# Mutational analysis of a minibinder against monooxygenase AacuO

The target is the monooxygenase AacuO from Aspergillus aculeatus.

Target sequence: MTAPASTQAATLKRFISAWEKWDAQEWISTFSDDFQQVTLPHSLSVPVRTRKEVEIVLPALVATVKSYQLQIHHVIHDPDNNKAVVYAASTGKLPWGDWNLEYAAFLTFTDDGGKVARLEEMLDTAFLQDFGPKFGKYLEENGGPVAVAAGGKQDLRSEA

Starting binder sequence: MSFEFYYANLPAEELKERFEEYLEKFEELMKDNPGMSDEEKEKEFIILLMYFKYYLNAIEREKR

A model of the two together, with the target as the first chain:
Amino acid sequence: MTAPASTQAATLKRFISAWEKWDAQEWISTFSDDFQQVTLPHSLSVPVRTRKEVEIVLPALVATVKSYQLQIHHVIHDPDNNKAVVYAASTGKLPWGDWNLEYAAFLTFTDDGGKVARLEEMLDTAFLQDFGPKFGKYLEENGGPVAVAAGGKQDLRSEA
Amino acid sequence: MSFEFYYANLPAEELKERFEEYLEKFEELMKDNPGMSDEEKEKEFIILLMYFKYYLNAIEREKR
Repeated sequence: MTAPASTQAATLKRFISAWEKWDAQEWISTFSDDFQQVTLPHSLSVPVRTRKEVEIVLPALVATVKSYQLQIHHVIHDPDNNKAVVYAASTGKLPWGDWNLEYAAFLTFTDDGGKVARLEEMLDTAFLQDFGPKFGKYLEENGGPVAVAAGGKQDLRSEA
Repeated sequence: MSFEFYYANLPAEELKERFEEYLEKFEELMKDNPGMSDEEKEKEFIILLMYFKYYLNAIEREKR
């Protein structure tokens, strides 16, 4: 057994586990230093997100979506090409409504198989078109993504 | 995922305003926040650059 296939499978397992746990830091620990996140379809014209940007936005997203549950439908691993696909759907609660998203997540592993170098998510565009503006406004109204990501830890000063 | 979708669809003038507002916030945070770690400062700088990236993207979109 070559190291790339079994190493990739271990990385894929860690990626999925962190995703299911809804744990931003654990999930980010599976990304390479040059990690890129792509939002599909391309017609949405969403700019590629770098690792540094993910480190800001993902913790804010995780803090915003409560009661997160992931349902994995299919996992396909193509080790010869350093690729995997996870077809899944998830549910949760937002401050303004319900989180309900379906996606195909295309992963590209690093050459050594130890990290995910690229995540390309084909998303339910109807959900994204509704969610995006509301999330952007929520972040702006609550002090930005850093403040939102920290809010759970520092919410000790709720009213007396 | 996708707060970028919101900003990717705003007019360039709105994104310019948001960038300028965040630049002002950023300058104040750097000046009056001695307890802020280097990591926290870097995060605020990256957010500022994200607004600028969205603004440049909107300029390109509107030139079509």

All structures and mutational effects described here are computed predictions, not experimental measurements.

## 1. F5I

F5I leaves predicted binding essentially unchanged, so the starting design remains the template. In the binder's first helix, F5 lies against target residues L44, V46, L128 and Q129. Isoleucine loses L44 but keeps the others, which suggests that this largely hydrophobic patch does not require an aromatic ring.

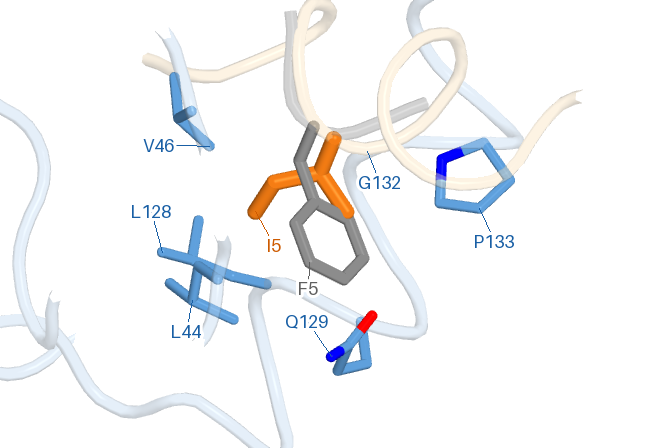
F5I near target L44, V46, L128 and Q129, with the old side chain in gray, the new one in orange and target residues in blue. Here and below, any dashes link polar atoms that lie close in one sampled model; only those that persist from model to model count as bonds in the text.

## 2. F5Y

F5Y is expected to enhance affinity and enters the template. Tyrosine preserves the ring's packing against target L44, V46, L128 and Q129 and adds a hydrogen bond to Q129. The gain probably comes from engaging this polar residue without giving up the hydrophobic surface beside it.

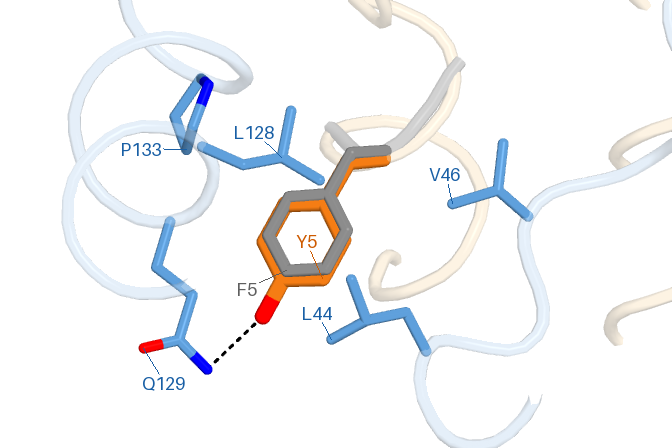
F5Y beside target L44, V46, L128 and Q129.

## 3. K25G+K43D

With K25G+K43D, predicted binding is reduced, and neither mutation is kept. Glycine in helix 2 removes the hydrogen bond from K25 to the backbone of target G143, and may also destabilize the helix. In helix 3, D43 still touches target I56 and V146, but its short, charged side chain offers them less hydrocarbon than lysine does. Either mutation could be responsible.

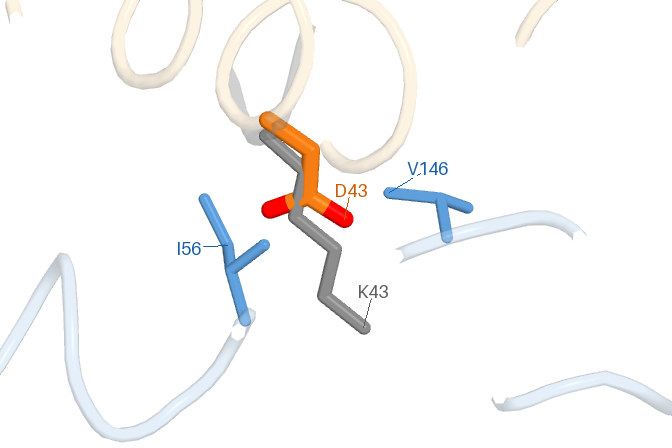
K43D with target I56 and V146.

## 4. S2L

S2L is predicted to diminish binding and is discarded. At the start of helix 1, S2 sits against target T39, V46 and L128, whereas leucine meets W99, L128 and F131. The hydrogen bonds from binder Y5 to target Q129 and from the binder's M1 backbone to target R49 both disappear. The larger side chain may disturb how the helix is seated.

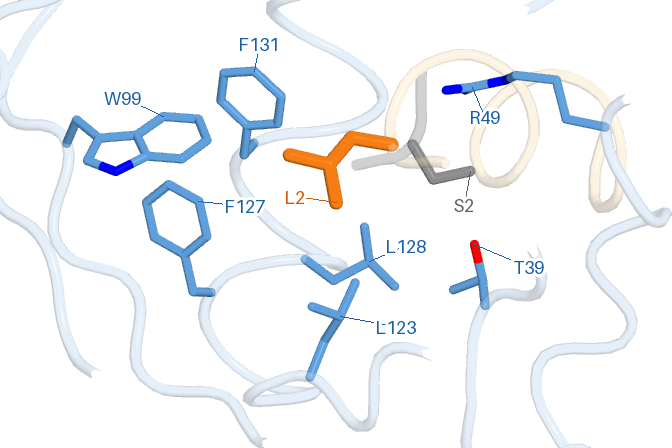
S2L among target T39, W99, L128 and F131.

## 5. S2G

The S2G variant is more likely to bind, by the model, and becomes the template. Glycine only grazes target L128, F131 and G132. The M1 backbone bond to target R49 is lost here too, so that loss alone is unlikely to explain the leucine result. Together, the two trials suggest that position 2 benefits from minimal bulk.

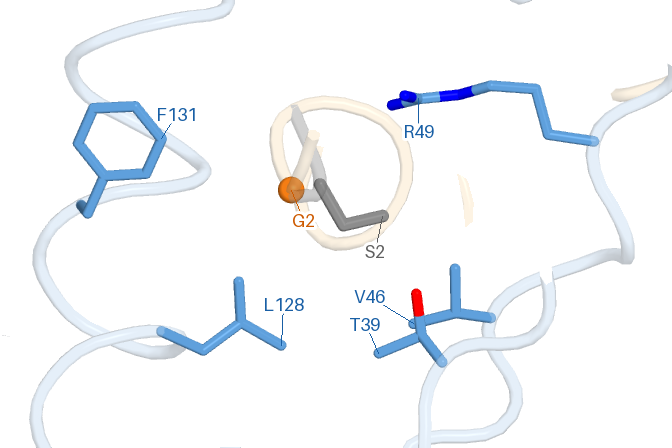
S2G near target T39, V46, L128 and F131.

## 6. I47V+Y54F

I47V+Y54F slightly improves predicted binding, and both helix 3 mutations are carried forward. Valine keeps the contacts of I47 with target I56 and P145. Y54 has no consistent partner, while F54 rests on target P47, an often favorable pairing of aromatic and proline rings. Binder E44 and M50 also gain contacts with target V146 and V57, respectively. The small benefit cannot be assigned to either mutation alone.

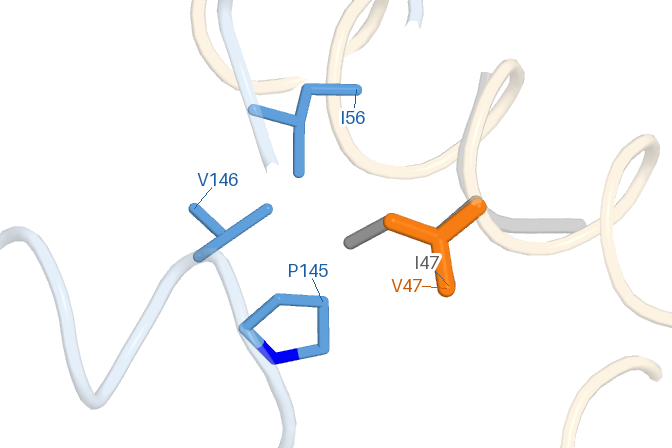
I47V beside target I56, P145 and V146.

## 7. Y7K

Y7K is predicted to be very harmful, and the template keeps its tyrosine. In helix 1, Y7 both lies against target E140 and hydrogen-bonds to it. Lysine substitutes a salt bridge, and binder F3 loses contact with target V57. Charge complementarity appears to be a poor replacement for the ring's shape and packing.

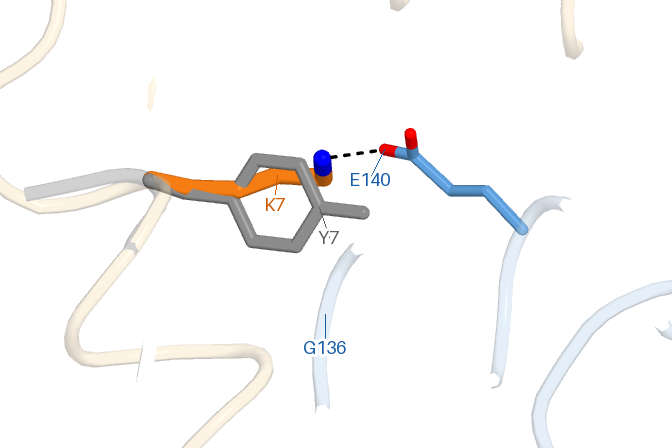
Y7K with target G136 and E140.

## 8. M1Y+Y7T

M1Y+Y7T is expected to reduce affinity sharply and is not adopted. The N-terminal M1 contacts target W99, L101 and L123; tyrosine exchanges L101 for E121, with which it forms a hydrogen bond. T7 scarcely reaches target E140, and binder F3, Y5 and Y6 all lose some packing. M1Y may contribute, but the parallel with Y7K points to the loss of Y7.

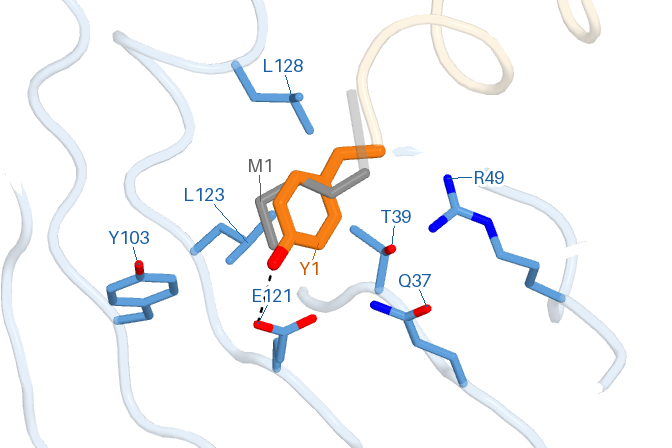
M1Y near target R49, Y103, E121 and L123.

## 9. M1G+E4D

M1G+E4D is predicted to boost binding, giving a new template. Glycine gives up methionine's hydrophobic contacts and only brushes target T39, V46, R49 and L128. In helix 1, D4 retains the salt bridge of E4 to target R49 and adds contact with V46, while binder Y6 gains target G132. Smaller residues may let the helix settle more closely, although their separate effects are unknown.

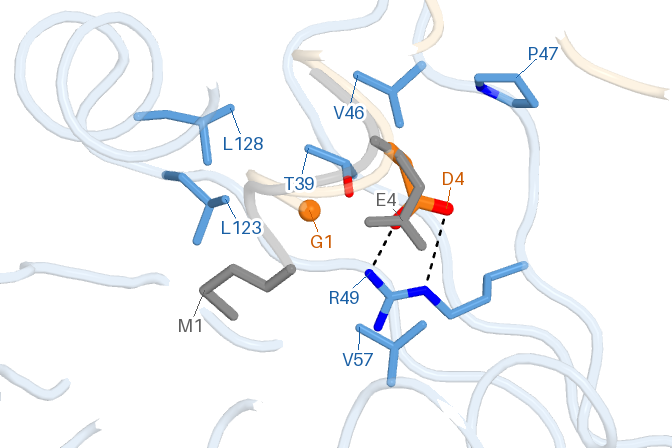
M1G+E4D near target T39, V46, R49 and L128.

## 10. E40N

E40N is predicted to be harmless but offers no advantage, so the template stands. E40, in helix 3, has no stable contact with the target. Asparagine touches and hydrogen-bonds to target D155, and binder K25 gains a salt bridge to target E159 while approaching the like-charged R157. These partners lie near the target's C-terminus, where flexibility may limit the value of new contacts.

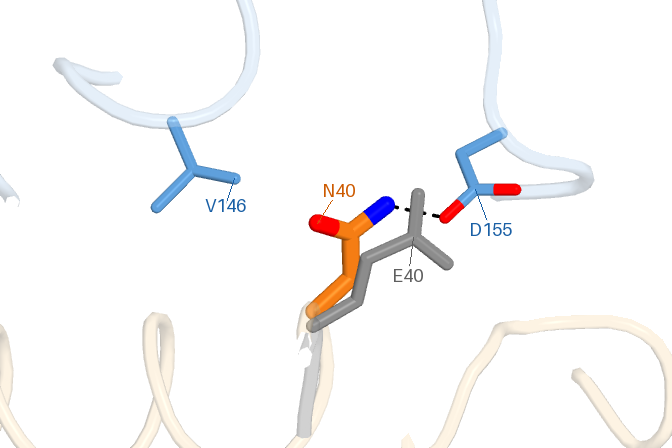
E40N with target V146 and D155.

## 11. F3W

After F3W, predicted binding is about the same, and phenylalanine is retained. From helix 1, both rings contact target V57, F135 and L139. This hydrophobic site seems to accommodate the larger indole without rewarding its extra surface.

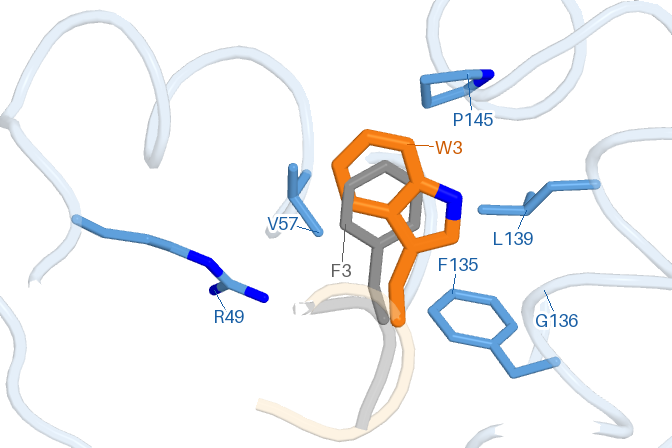
F3W among target V57, F135 and L139.

## 12. Y6G

Y6G makes the design less likely to bind, by the model, and is rejected. Y6 covers G132, P133, G136 and K137 on a target helix, where the glycines leave room for a flat ring. G6 makes only marginal contact with G132 and P133. The binder shifts, and its F3 leaves target F135 and L139, suggesting that Y6 helps hold helix 1 in place.

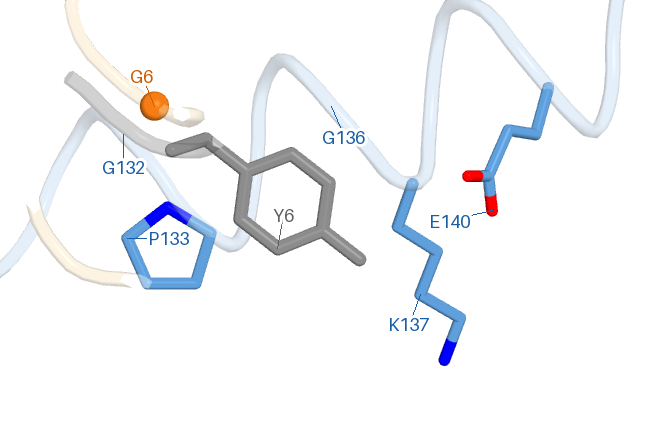
Y6G beside target G132, P133, G136 and K137.

## 13. F3W+E40N

For F3W+E40N, predicted binding is reduced, and the template is unchanged. W3 again occupies phenylalanine's site at target V57, F135 and L139. N40, unlike the unengaged E40, hydrogen-bonds to the backbone of target L156. Binder D4, Y6 and I46 lose contact with target V46, K137 and E53, respectively, though the latter two losses also occur with F3W alone. The contacts do not clearly explain why two individually neutral mutations are unfavorable together.

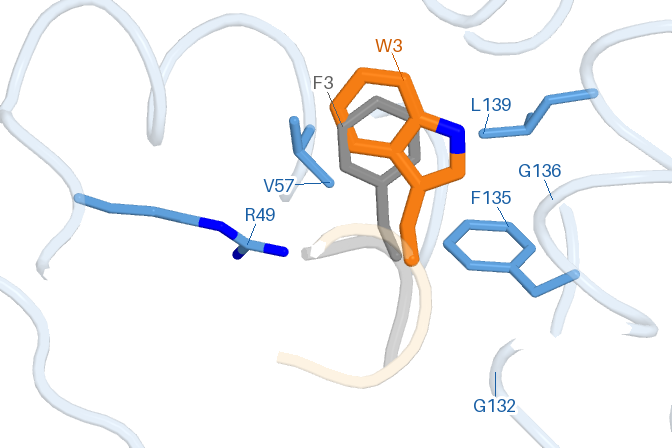
F3W near target R49, V57, F135 and L139.

## 14. F54L

F54L is predicted to diminish binding greatly and is not kept. Leucine still touches target P47, but binder Y5 loses its hydrogen bond to target Q129, and Y6 loses target G136 and K137. Since the earlier Y54 is tolerated without steady contact, touching P47 is unlikely to be the whole explanation. An aromatic ring here may help support the binder's own helical arrangement.

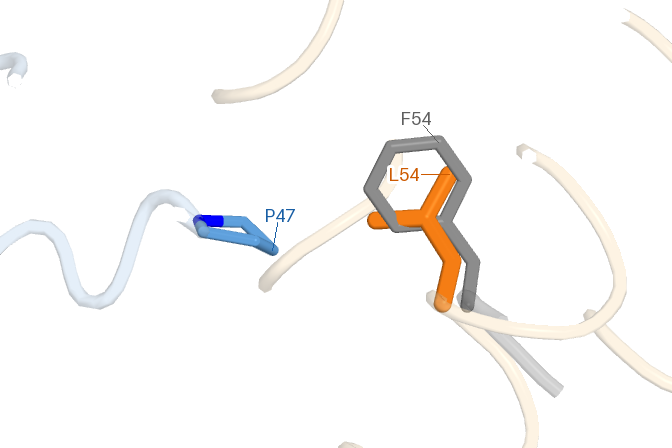
F54L beside target P47.

## 15. F3W+R18K

F3W+R18K has no appreciable effect on predicted binding, and the template is retained. W3 keeps the hydrophobic partners of F3, and K18, in helix 2, preserves arginine's salt bridge to target E140. New contacts with target D155 and R157 accompany some lost packing by binder Y6, I46 and M50. Both substitutions conserve the local chemistry, which may explain the tolerance.

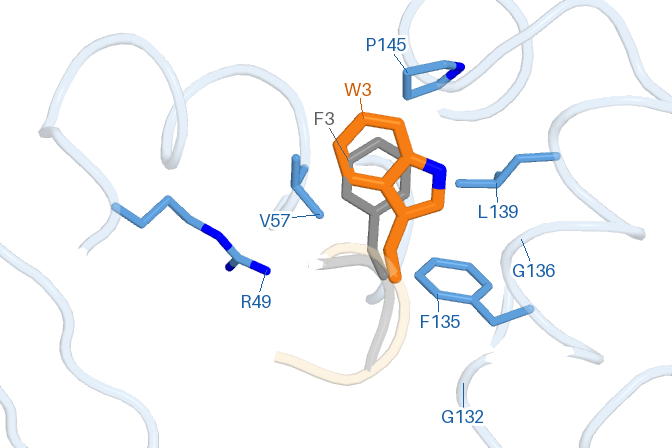
F3W with target V57, F135, L139 and P145.

## The final design and what the predictions favor

The best design is the template from trial 9, which carries M1G+S2G+E4D+F5Y+I47V+Y54F. Its predicted binding is greatly improved over the start, and its interface is modelled with confidence.

Final binder sequence: GGFDYYYANLPAEELKERFEEYLEKFEELMKDNPGMSDEEKEKEFIVLLMYFKFYLNAIEREKR

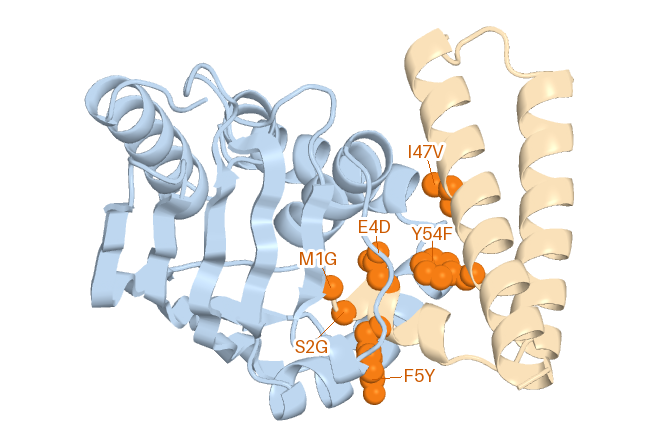
The final complex, with the target in pale blue, the binder in pale orange and side chains that differ from the start as orange spheres.

The predictions favor an aromatic face on binder helix 1. Position 3 suits phenylalanine or tryptophan against target V57, F135 and L139. Position 5 does best as tyrosine, which combines hydrophobic packing with a hydrogen bond to target Q129. Y6 covers the target helix around G132 and G136, and Y7 engages target E140. Around these rings, the preferred combination is compact: glycines at positions 1 and 2, and aspartate at 4 opposite target R49.

Binder helix 2 supplies a positive residue at 18 for target E140, and K25 for the backbone of target G143. In helix 3, K43, I46, V47 and M50 cover the target surface around I56, V57, P145 and V146. Binder E42 and K53, neither of which is varied, pair with target K52 and E53, respectively. Position 54, beside target P47, favors an aromatic ring.

The model argues against replacing Y7 with lysine, removing the ring at 6 or 54, placing leucine at 2, and introducing K25G+K43D. Added contacts with the target's C-terminal segment bring no predicted gain in these trials, and mutations that are neutral separately cannot be assumed to remain so in combination.